# Tuning a minibinder against a WG repeat protein

The target is a WG repeat-containing protein from Campylobacterales, possibly a single domain of it. Its binding site spans strands and loops, with exposed aromatic side chains among acidic and polar ones.

Target sequence: MARVELNRRWGFIDRSGKFVIEPKFDDAWNFNEGLAGVKLNGKYGFIDKNGEFVIKPNFDDAWYFREGLASVGLNGKIGLIDKSGKFVIKPKFDDAWNFNEGLAGVKLNGKYGFIDKSGKIVIEPIFDDIDY

Starting minibinder: NKELREKVAKDFIKYLKEHFKGNREFGKEAEKIISSFFKENLDSEDFFSDEGIEELIKKIAKALKKLGFKPTWKERFEFFKKLRRLMAKALQ

The two are predicted to dock like this:
């Protein structure tokens, strides 16, 4: 299934070029791990391959799913959700990077540290800067 | 395919220059460094995937940080969205 834009709306087509999901989204990701992030009426949610919302539009910003987790922005803070939309980490970080070898760099109160995929702090936020 | 990636790179660099206008000048050195990342990925089939675009934005963000721009999470997300739109438009 391929993501396409028609008249400033995003939808999805099959290999024959026929719409499976009609153009209606303000923004859309490709499908990753069975879900596609989409923006509707200014908020991000996630749809399945039938175009049905698995995670209703609620977030200001949302990255795509990678290794069962997605980084989301809500009210200027960053959290992590699973594929059901449940917070593994409630929105609290000021900055976050993708997981690499099971760890993600995060910023809290102006300092950088690292978390694991369960949201557990592995390295306390005490560093002024980090490199991934 | 080569011409497509070069156009995307040019348009994205133009976007970054406009984004940082009035804050810090986006000089020719920054343009050269960022442009090289698009050439580095010319032969990758992952270039148009969300993961490929994310890796490219990560390289660009690191370069911008070393040059003193240090983009925030929100800015990196907006850059990712812009680059993805430019790529999709170029494939039309």
């Amino acid at each position: 299934m391929a993501r396409v834009e028609l008249n400033r709306r995003w939808g999805f087509i099959d290999r024959s070029g026929k719409f499976v999901i009609e153009p209606k989204f303000d923004d859309a990701w490709n499908f990753n791990e069975g879900l596609a992030g989409v923006k509707l009426n200014g908020k991000y949610g996630f749809i399945d391959k039938n175009g049905e919302f698995v995670i209703k539009p609620n977030f200001d910003d949302a990255w795509y799913f990678r290794e069962g987790l997605a980084s989301v922005g809500l009210n200027g803070k960053i959290g992590l959700i699973d594929k059901s939309g449940k917070f593994v980490i409630k929105p609290k970080f000021d900055d976050a990077w993708n997981f690499n070898e099971g760890l993600a760099g995060v910023k809290l109160n102006g300092k950088y540290g690292f978390i694991d995929k369960s949201g557990k702090i592995v390295i306390e936020p005490i560093f002024d800067d980090i490199d991934y | 395919n080569k011409e497509l990636r070069e156009k995307v790179a040019k348009d994205f660099i133009k976007y970054l220059k406009e984004h940082f206008k009035g804050n810090r000048e986006f000089g020719k050195e920054a343009e050269k460094i960022i442009s090289s990342f698009f050439k580095e990925n010319l032969d990758s089939e992952d270039f148009f995937s969300d993961e490929g675009i994310e890796e490219l934005i990560k390289k660009i963000a690191k370069a911008l940080k070393k040059l003193g721009f240090k983009p925030t999470w929100k800015e990196r997300f907006e850059f990712f969205k812009k680059l993805r739109r430019l790529m999709a438009k170029a494939l039309q």

The 92-residue binder meets this site mainly through its third and fourth helices. All structures and binding effects here are computed, not measured, and may be mistaken. Each variant is built from and compared with the parent, the best design so far. Edits are always in the binder, and the partners they touch belong to the target.

## 1. E51Q, G52V and K89R

Problem: Glu51 rests against the target's Tyr64, while Gly52 and Lys89 have no lasting partners. How do these edits compare with the parent?

Solution: The variant probably outperforms it and becomes the parent. Gln51 keeps Tyr64 and hydrogen-bonds to Asn32, Arg89 forms a salt bridge with Glu5, and Val52 stays clear. Either new polar link could explain the gain.

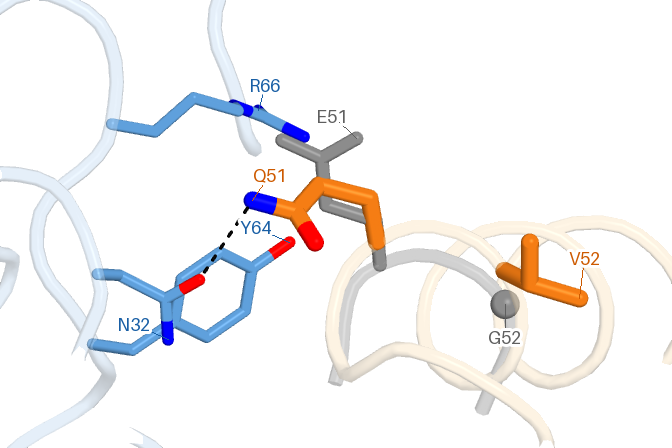
E51Q and G52V near the target's Asn32, Tyr64 and Arg66, with old side chains gray, new ones orange and target residues blue. Dashes in these pictures mark polar contacts in a single prediction; the discussion ignores those that don't recur across predictions.

## 2. F80H and R85N

Problem: Phe80 lies against the target's Trp29, Trp63 and Tyr64, and Arg85 pairs with Asp27. Say we make both edits: gain, loss or no real change?

Solution: A large predicted gain, and both carry forward. His80 retains the two tryptophans, while Asn85 hydrogen-bonds to Arg3 and touches Trp10. A neutral residue may sit more comfortably beside the target's positive Arg3, though neither edit is tested alone.

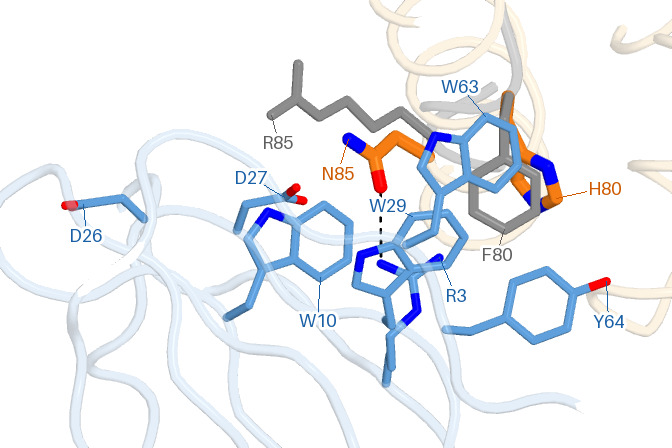
F80H and R85N with the target's Arg3, Trp10, Asp27, Trp29, Trp63 and Tyr64.

## 3. W73K and H80M

Problem: Trp73 nestles among the target's Asp61, Trp63, Val72, Ile78 and their neighbours, hydrogen-bonding to Ser71. His80 touches Trp29 and Trp63. Keep, cut or indifferent?

Solution: Cut; predicted binding worsens greatly. The binder cannot be placed reliably, so new contacts are unknown. A flexible, charged lysine probably cannot replace the broad indole ring, although H80M may contribute.

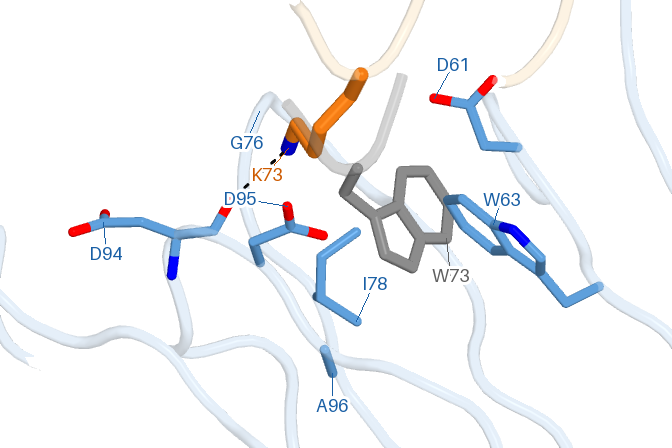
W73K with the target's Asp61, Trp63, Ile78, Asp95 and Ala96.

## 4. D50F and K65Q

Problem: Asp50 hydrogen-bonds to the target's Asn30 and Asn32 and touches Trp29 and Tyr64. Lys65 pairs with Asp129 and bonds to the Ile130 backbone. Do the edits improve recognition?

Solution: No, predicted recognition worsens. Phe50 covers similar ground without the hydrogen bonds, and Gln65 keeps only the backbone bond. The lost salt bridge or the ring among polar neighbours may be responsible.

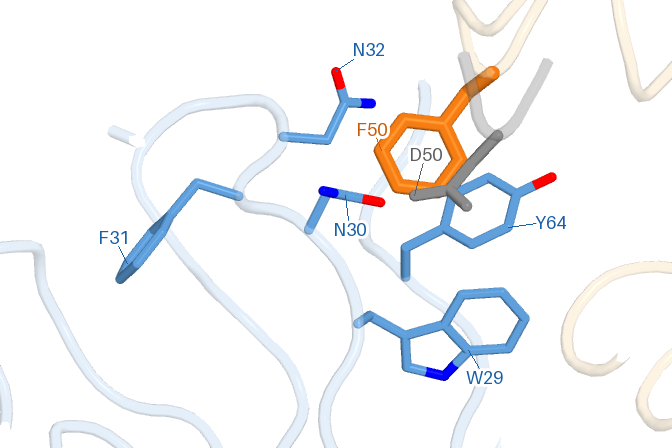
D50F with the target's Trp29, Asn30, Asn32 and Tyr64.

## 5. K58W and K81Y

Problem: Lys58 leans on the target's Trp97 and Tyr132, and Lys81 on Asp27. Is this variant predicted to bind more strongly?

Solution: No, it appears to bind far more weakly. Trp58 touches only Tyr132, while Tyr81 stays against Asp27. The rings gain no partners, and removing two positive charges probably suits this acidic target poorly.

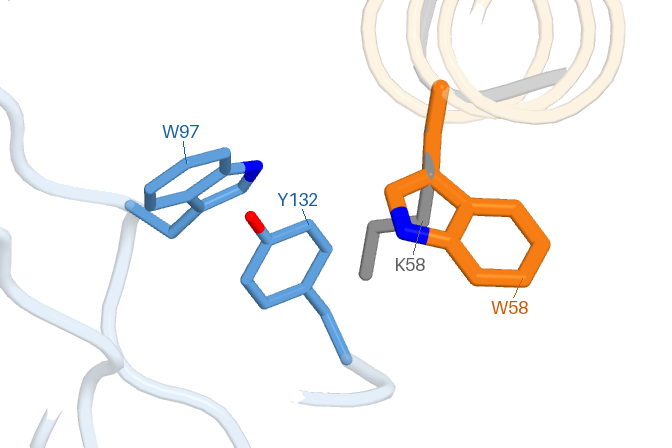
K58W with the target's Trp97 and Tyr132.

## 6. R89F and Q92R

Problem: Arg89 pairs with the target's Glu5 and touches Trp10. Gln92 contacts Val4 and Glu5, bonding to the latter's backbone. How does editing both compare with the parent?

Solution: The variant probably underperforms it by a wide margin. Neither replacement holds onto the target, which suggests that the binder's tail loses a useful attachment.

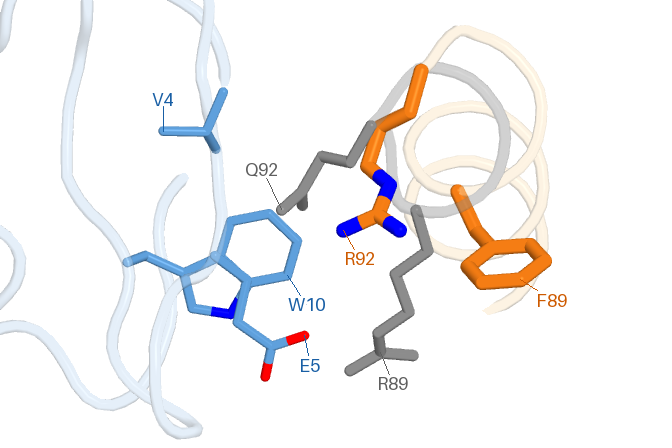
R89F and Q92R with the target's Val4, Glu5 and Trp10.

## 7. T72N and F77M

Problem: Thr72 has no regular partner, while Phe77 sits among the target's Trp29, Tyr44, Ala62 and Trp63. Would these edits bring gain, loss or no real change?

Solution: A predicted gain, making this the parent. Met77 trades Tyr44 for Asp61, and Asn72 grazes Asp95. The binder's Trp73 also adds a backbone hydrogen bond to Asp95. Flexible methionine may fit this hollow better than a rigid ring.

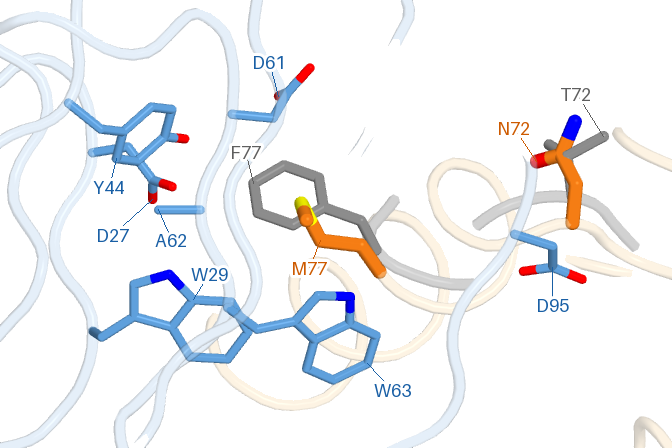
T72N and F77M with the target's Trp29, Tyr44, Asp61, Ala62, Trp63 and Asp95.

## 8. K14E, E54F and M77F

Problem: Lys14 is off the interface. Glu54 pairs with the target's Arg66 and hydrogen-bonds to Tyr64 and Asn98, while Met77 touches Trp29, Asp61, Ala62 and Trp63. Keep, cut or indifferent?

Solution: Cut; modelled binding falls sharply. Phe54 rests on Arg66 and Asn98 without polar bonds, Phe77 swaps Asp61 for Tyr44, and Glu14 touches no target residue. Any of the three could contribute.

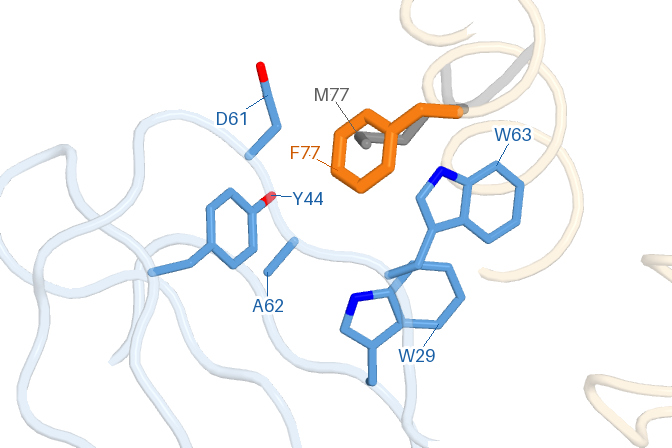
M77F with the target's Trp29, Tyr44, Asp61, Ala62 and Trp63.

## 9. E54F and R84D

Problem: Glu54 bonds to the target's Tyr64, Arg66 and Asn98. Arg84 pairs with Asp27 and touches Trp29, but lies against the like-charged Arg3. Do these edits improve recognition?

Solution: No; predicted recognition is about the same, and the parent stays. Phe54 contacts Trp97 and Asn98, and Asp84 keeps only a backbone bond to Arg3. Relieving repulsion may offset the lost bonds, or those bonds may matter little.

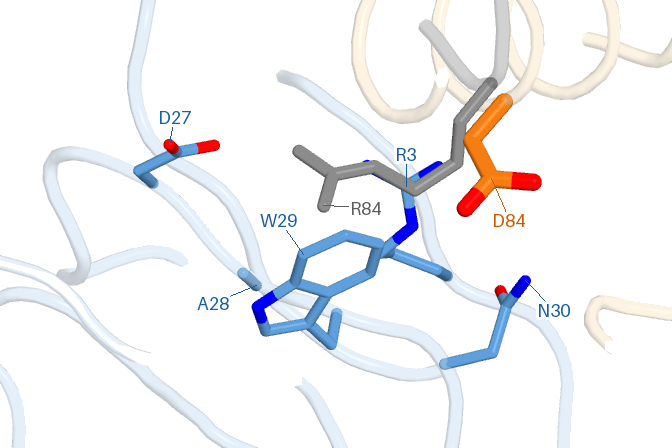
R84D with the target's Arg3, Asp27 and Trp29.

## 10. E54F, M77F and R84D

Problem: Glu54 and Arg84 pair with the target's Arg66 and Asp27, and Met77 lies between them against Trp29 and Trp63. Is this variant predicted to bind more strongly?

Solution: No, it appears weaker. Phe54 touches only Asn98, Asp84 gains a salt bridge with Arg3, and Phe77 adds Tyr44. Only M77F separates this from variant 9, so phenylalanine seems the poorer fit despite its extra contact.

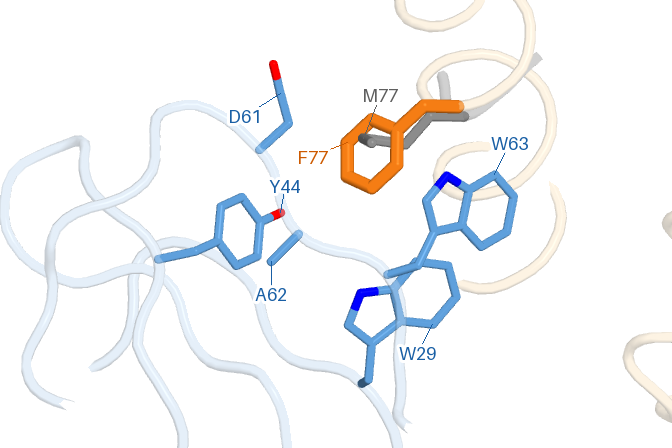
M77F beside the target's Trp29, Tyr44, Asp61, Ala62 and Trp63.

## 11. K74R and R84I

Problem: Lys74 pairs with the target's Asp61, and Arg84 contacts Arg3, Asp27 and Trp29. How do the edits compare with the parent?

Solution: The variant probably matches it and is not adopted. Arg74 preserves the salt bridge. Ile84 keeps Arg3 and Trp29, shedding both an attraction and a repulsion that may cancel.

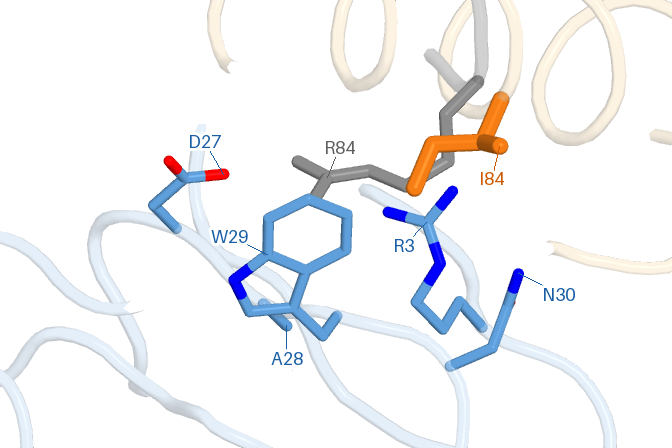
R84I with the target's Arg3, Asp27 and Trp29.

## 12. N85D and A88D

Problem: Asn85 hydrogen-bonds to the target's Arg3, and both it and Ala88 touch Trp10. Say both become aspartate: gain, loss or no real change?

Solution: A predicted loss. Both form salt bridges with Arg3 but leave Trp10. Covering that ring may be worth more than exposed ion pairs, and neighbouring acids may repel each other.

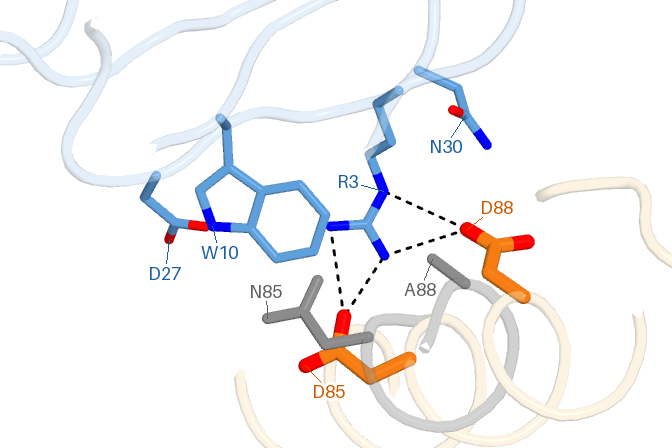
N85D and A88D with the target's Arg3, Trp10 and Asp27.

## 13. D50Q and R84D

Problem: Asp50 bonds to the target's Asn30, Asn32 and Tyr64, while Arg84 pairs with Asp27 beside Arg3. Keep, cut or indifferent?

Solution: Indifferent; computed binding is flat, so the parent remains. Gln50 merely rests on Tyr64, and Asp84 pairs with Arg3. Either that pairing compensates or Asp50's hydrogen bonds are dispensable.

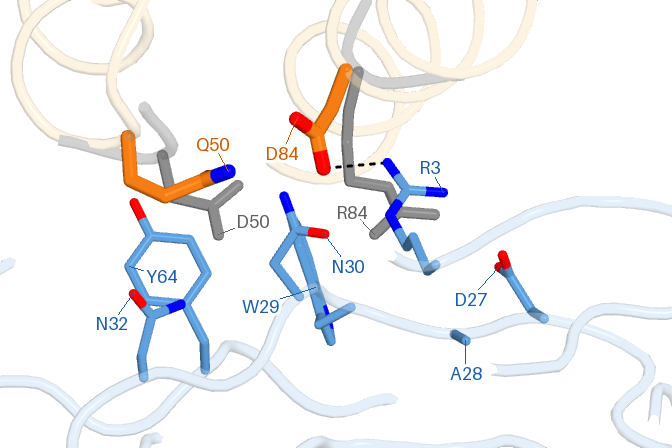
D50Q and R84D with the target's Arg3, Asp27, Asn30, Asn32 and Tyr64.

## 14. I53T, P71L and M77F

Problem: Ile53 and Pro71 stay off the target, while Met77 touches its Trp29, Asp61, Ala62 and Trp63. Do these edits improve recognition?

Solution: No, modelled recognition worsens. Thr53 remains clear, Leu71 brushes Asp95, and Phe77 exchanges Asp61 for Tyr44. M77F is again a suspect, though the other edits could disturb the binder's fold.

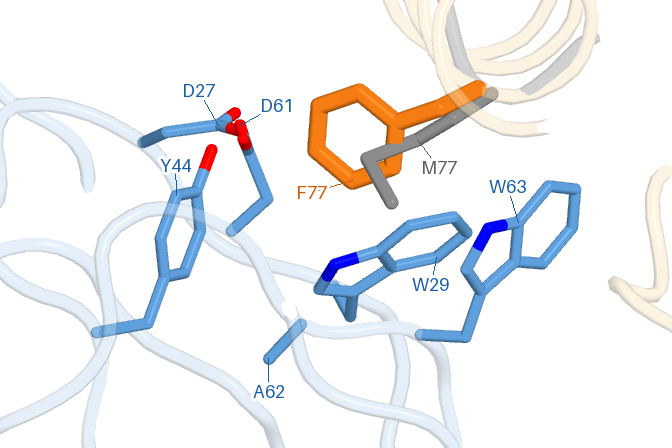
M77F with the target's Asp27, Trp29, Tyr44, Asp61 and Trp63.

## 15. E54D and A88V

Problem: Glu54 bonds to the target's Tyr64, Arg66 and Asn98, and Ala88 touches Trp10. Is this variant predicted to bind more strongly?

Solution: No, it appears to bind more weakly. The shorter Asp54 misses Tyr64, while Val88 stays on Trp10. Since variant 9 tolerates losing all of Glu54's polar bonds, the contacts leave this unexplained; valine's branching may suit the helix poorly.

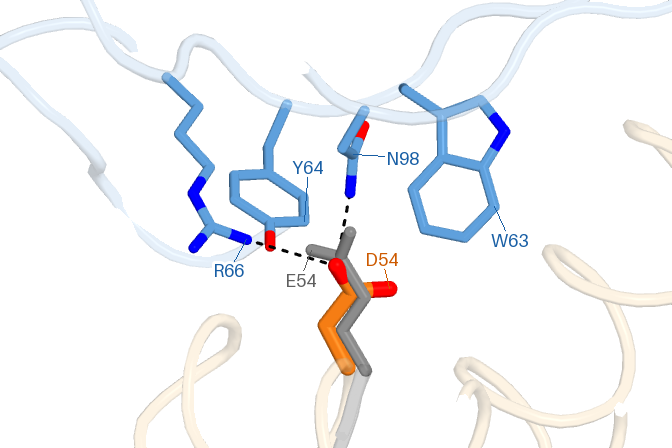
E54D with the target's Trp63, Tyr64, Arg66 and Asn98.

## 16. L16M, E54F and M77F

Problem: Leu16 is away from the interface, Glu54 bonds to the target's Tyr64, Arg66 and Asn98, and Met77 lies against Trp29 and Trp63. How does this variant compare with the parent?

Solution: It probably underperforms. Met16 stays away, Phe54 touches Trp97 and Asn98, and Phe77 takes up Tyr44, to which the binder's Lys81 loses its hydrogen bond. This fits the other M77F variants without isolating that edit.

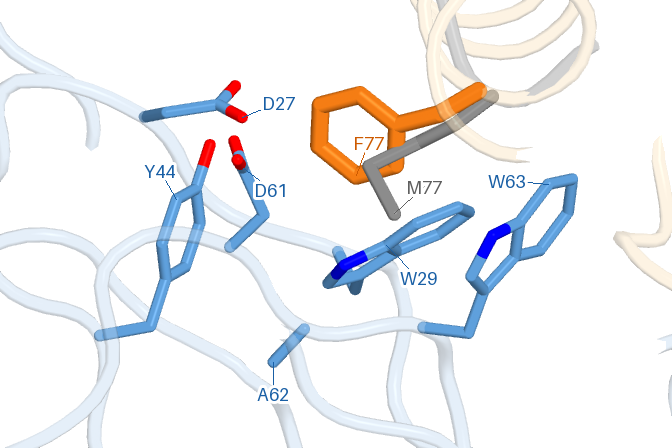
M77F among the target's Asp27, Trp29, Tyr44, Ala62 and Trp63.

## What this target wants

The best design is variant 7, predicted to bind far better than the start. It carries E51Q, G52V, T72N, F77M, F80H, R85N and K89R.

Final sequence: NKELREKVAKDFIKYLKEHFKGNREFGKEAEKIISSFFKENLDSEDFFSDQVIEELIKKIAKALKKLGFKPNWKERMEFHKKLRNLMARALQ

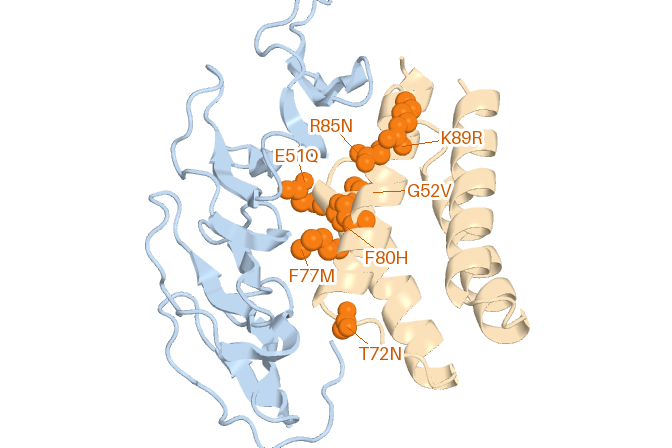
The final complex, with the target pale blue, the binder pale orange and side chains that differ from the start as orange spheres.

The predictions favor a fourth helix anchored by Trp73, with flexible Met77 and His80 against the target's Trp29 and Trp63. Further along, they favor small, neutral Asn85 and Ala88 over the target's Trp10, and Arg89 and Gln92 holding its Glu5. On the third helix, they favor polar Gln51 and positive Lys58 and Lys65. Position 84 looks tolerant, as may 50, 54 and 74 with certain replacements.

The predictions argue against phenylalanine at 77, lysine at 73, acids at both 85 and 88, and trading the lysines at 58 and 81 for rings. Because edits come in groups, most of these preferences are inferences, with methionine at 77 the best supported.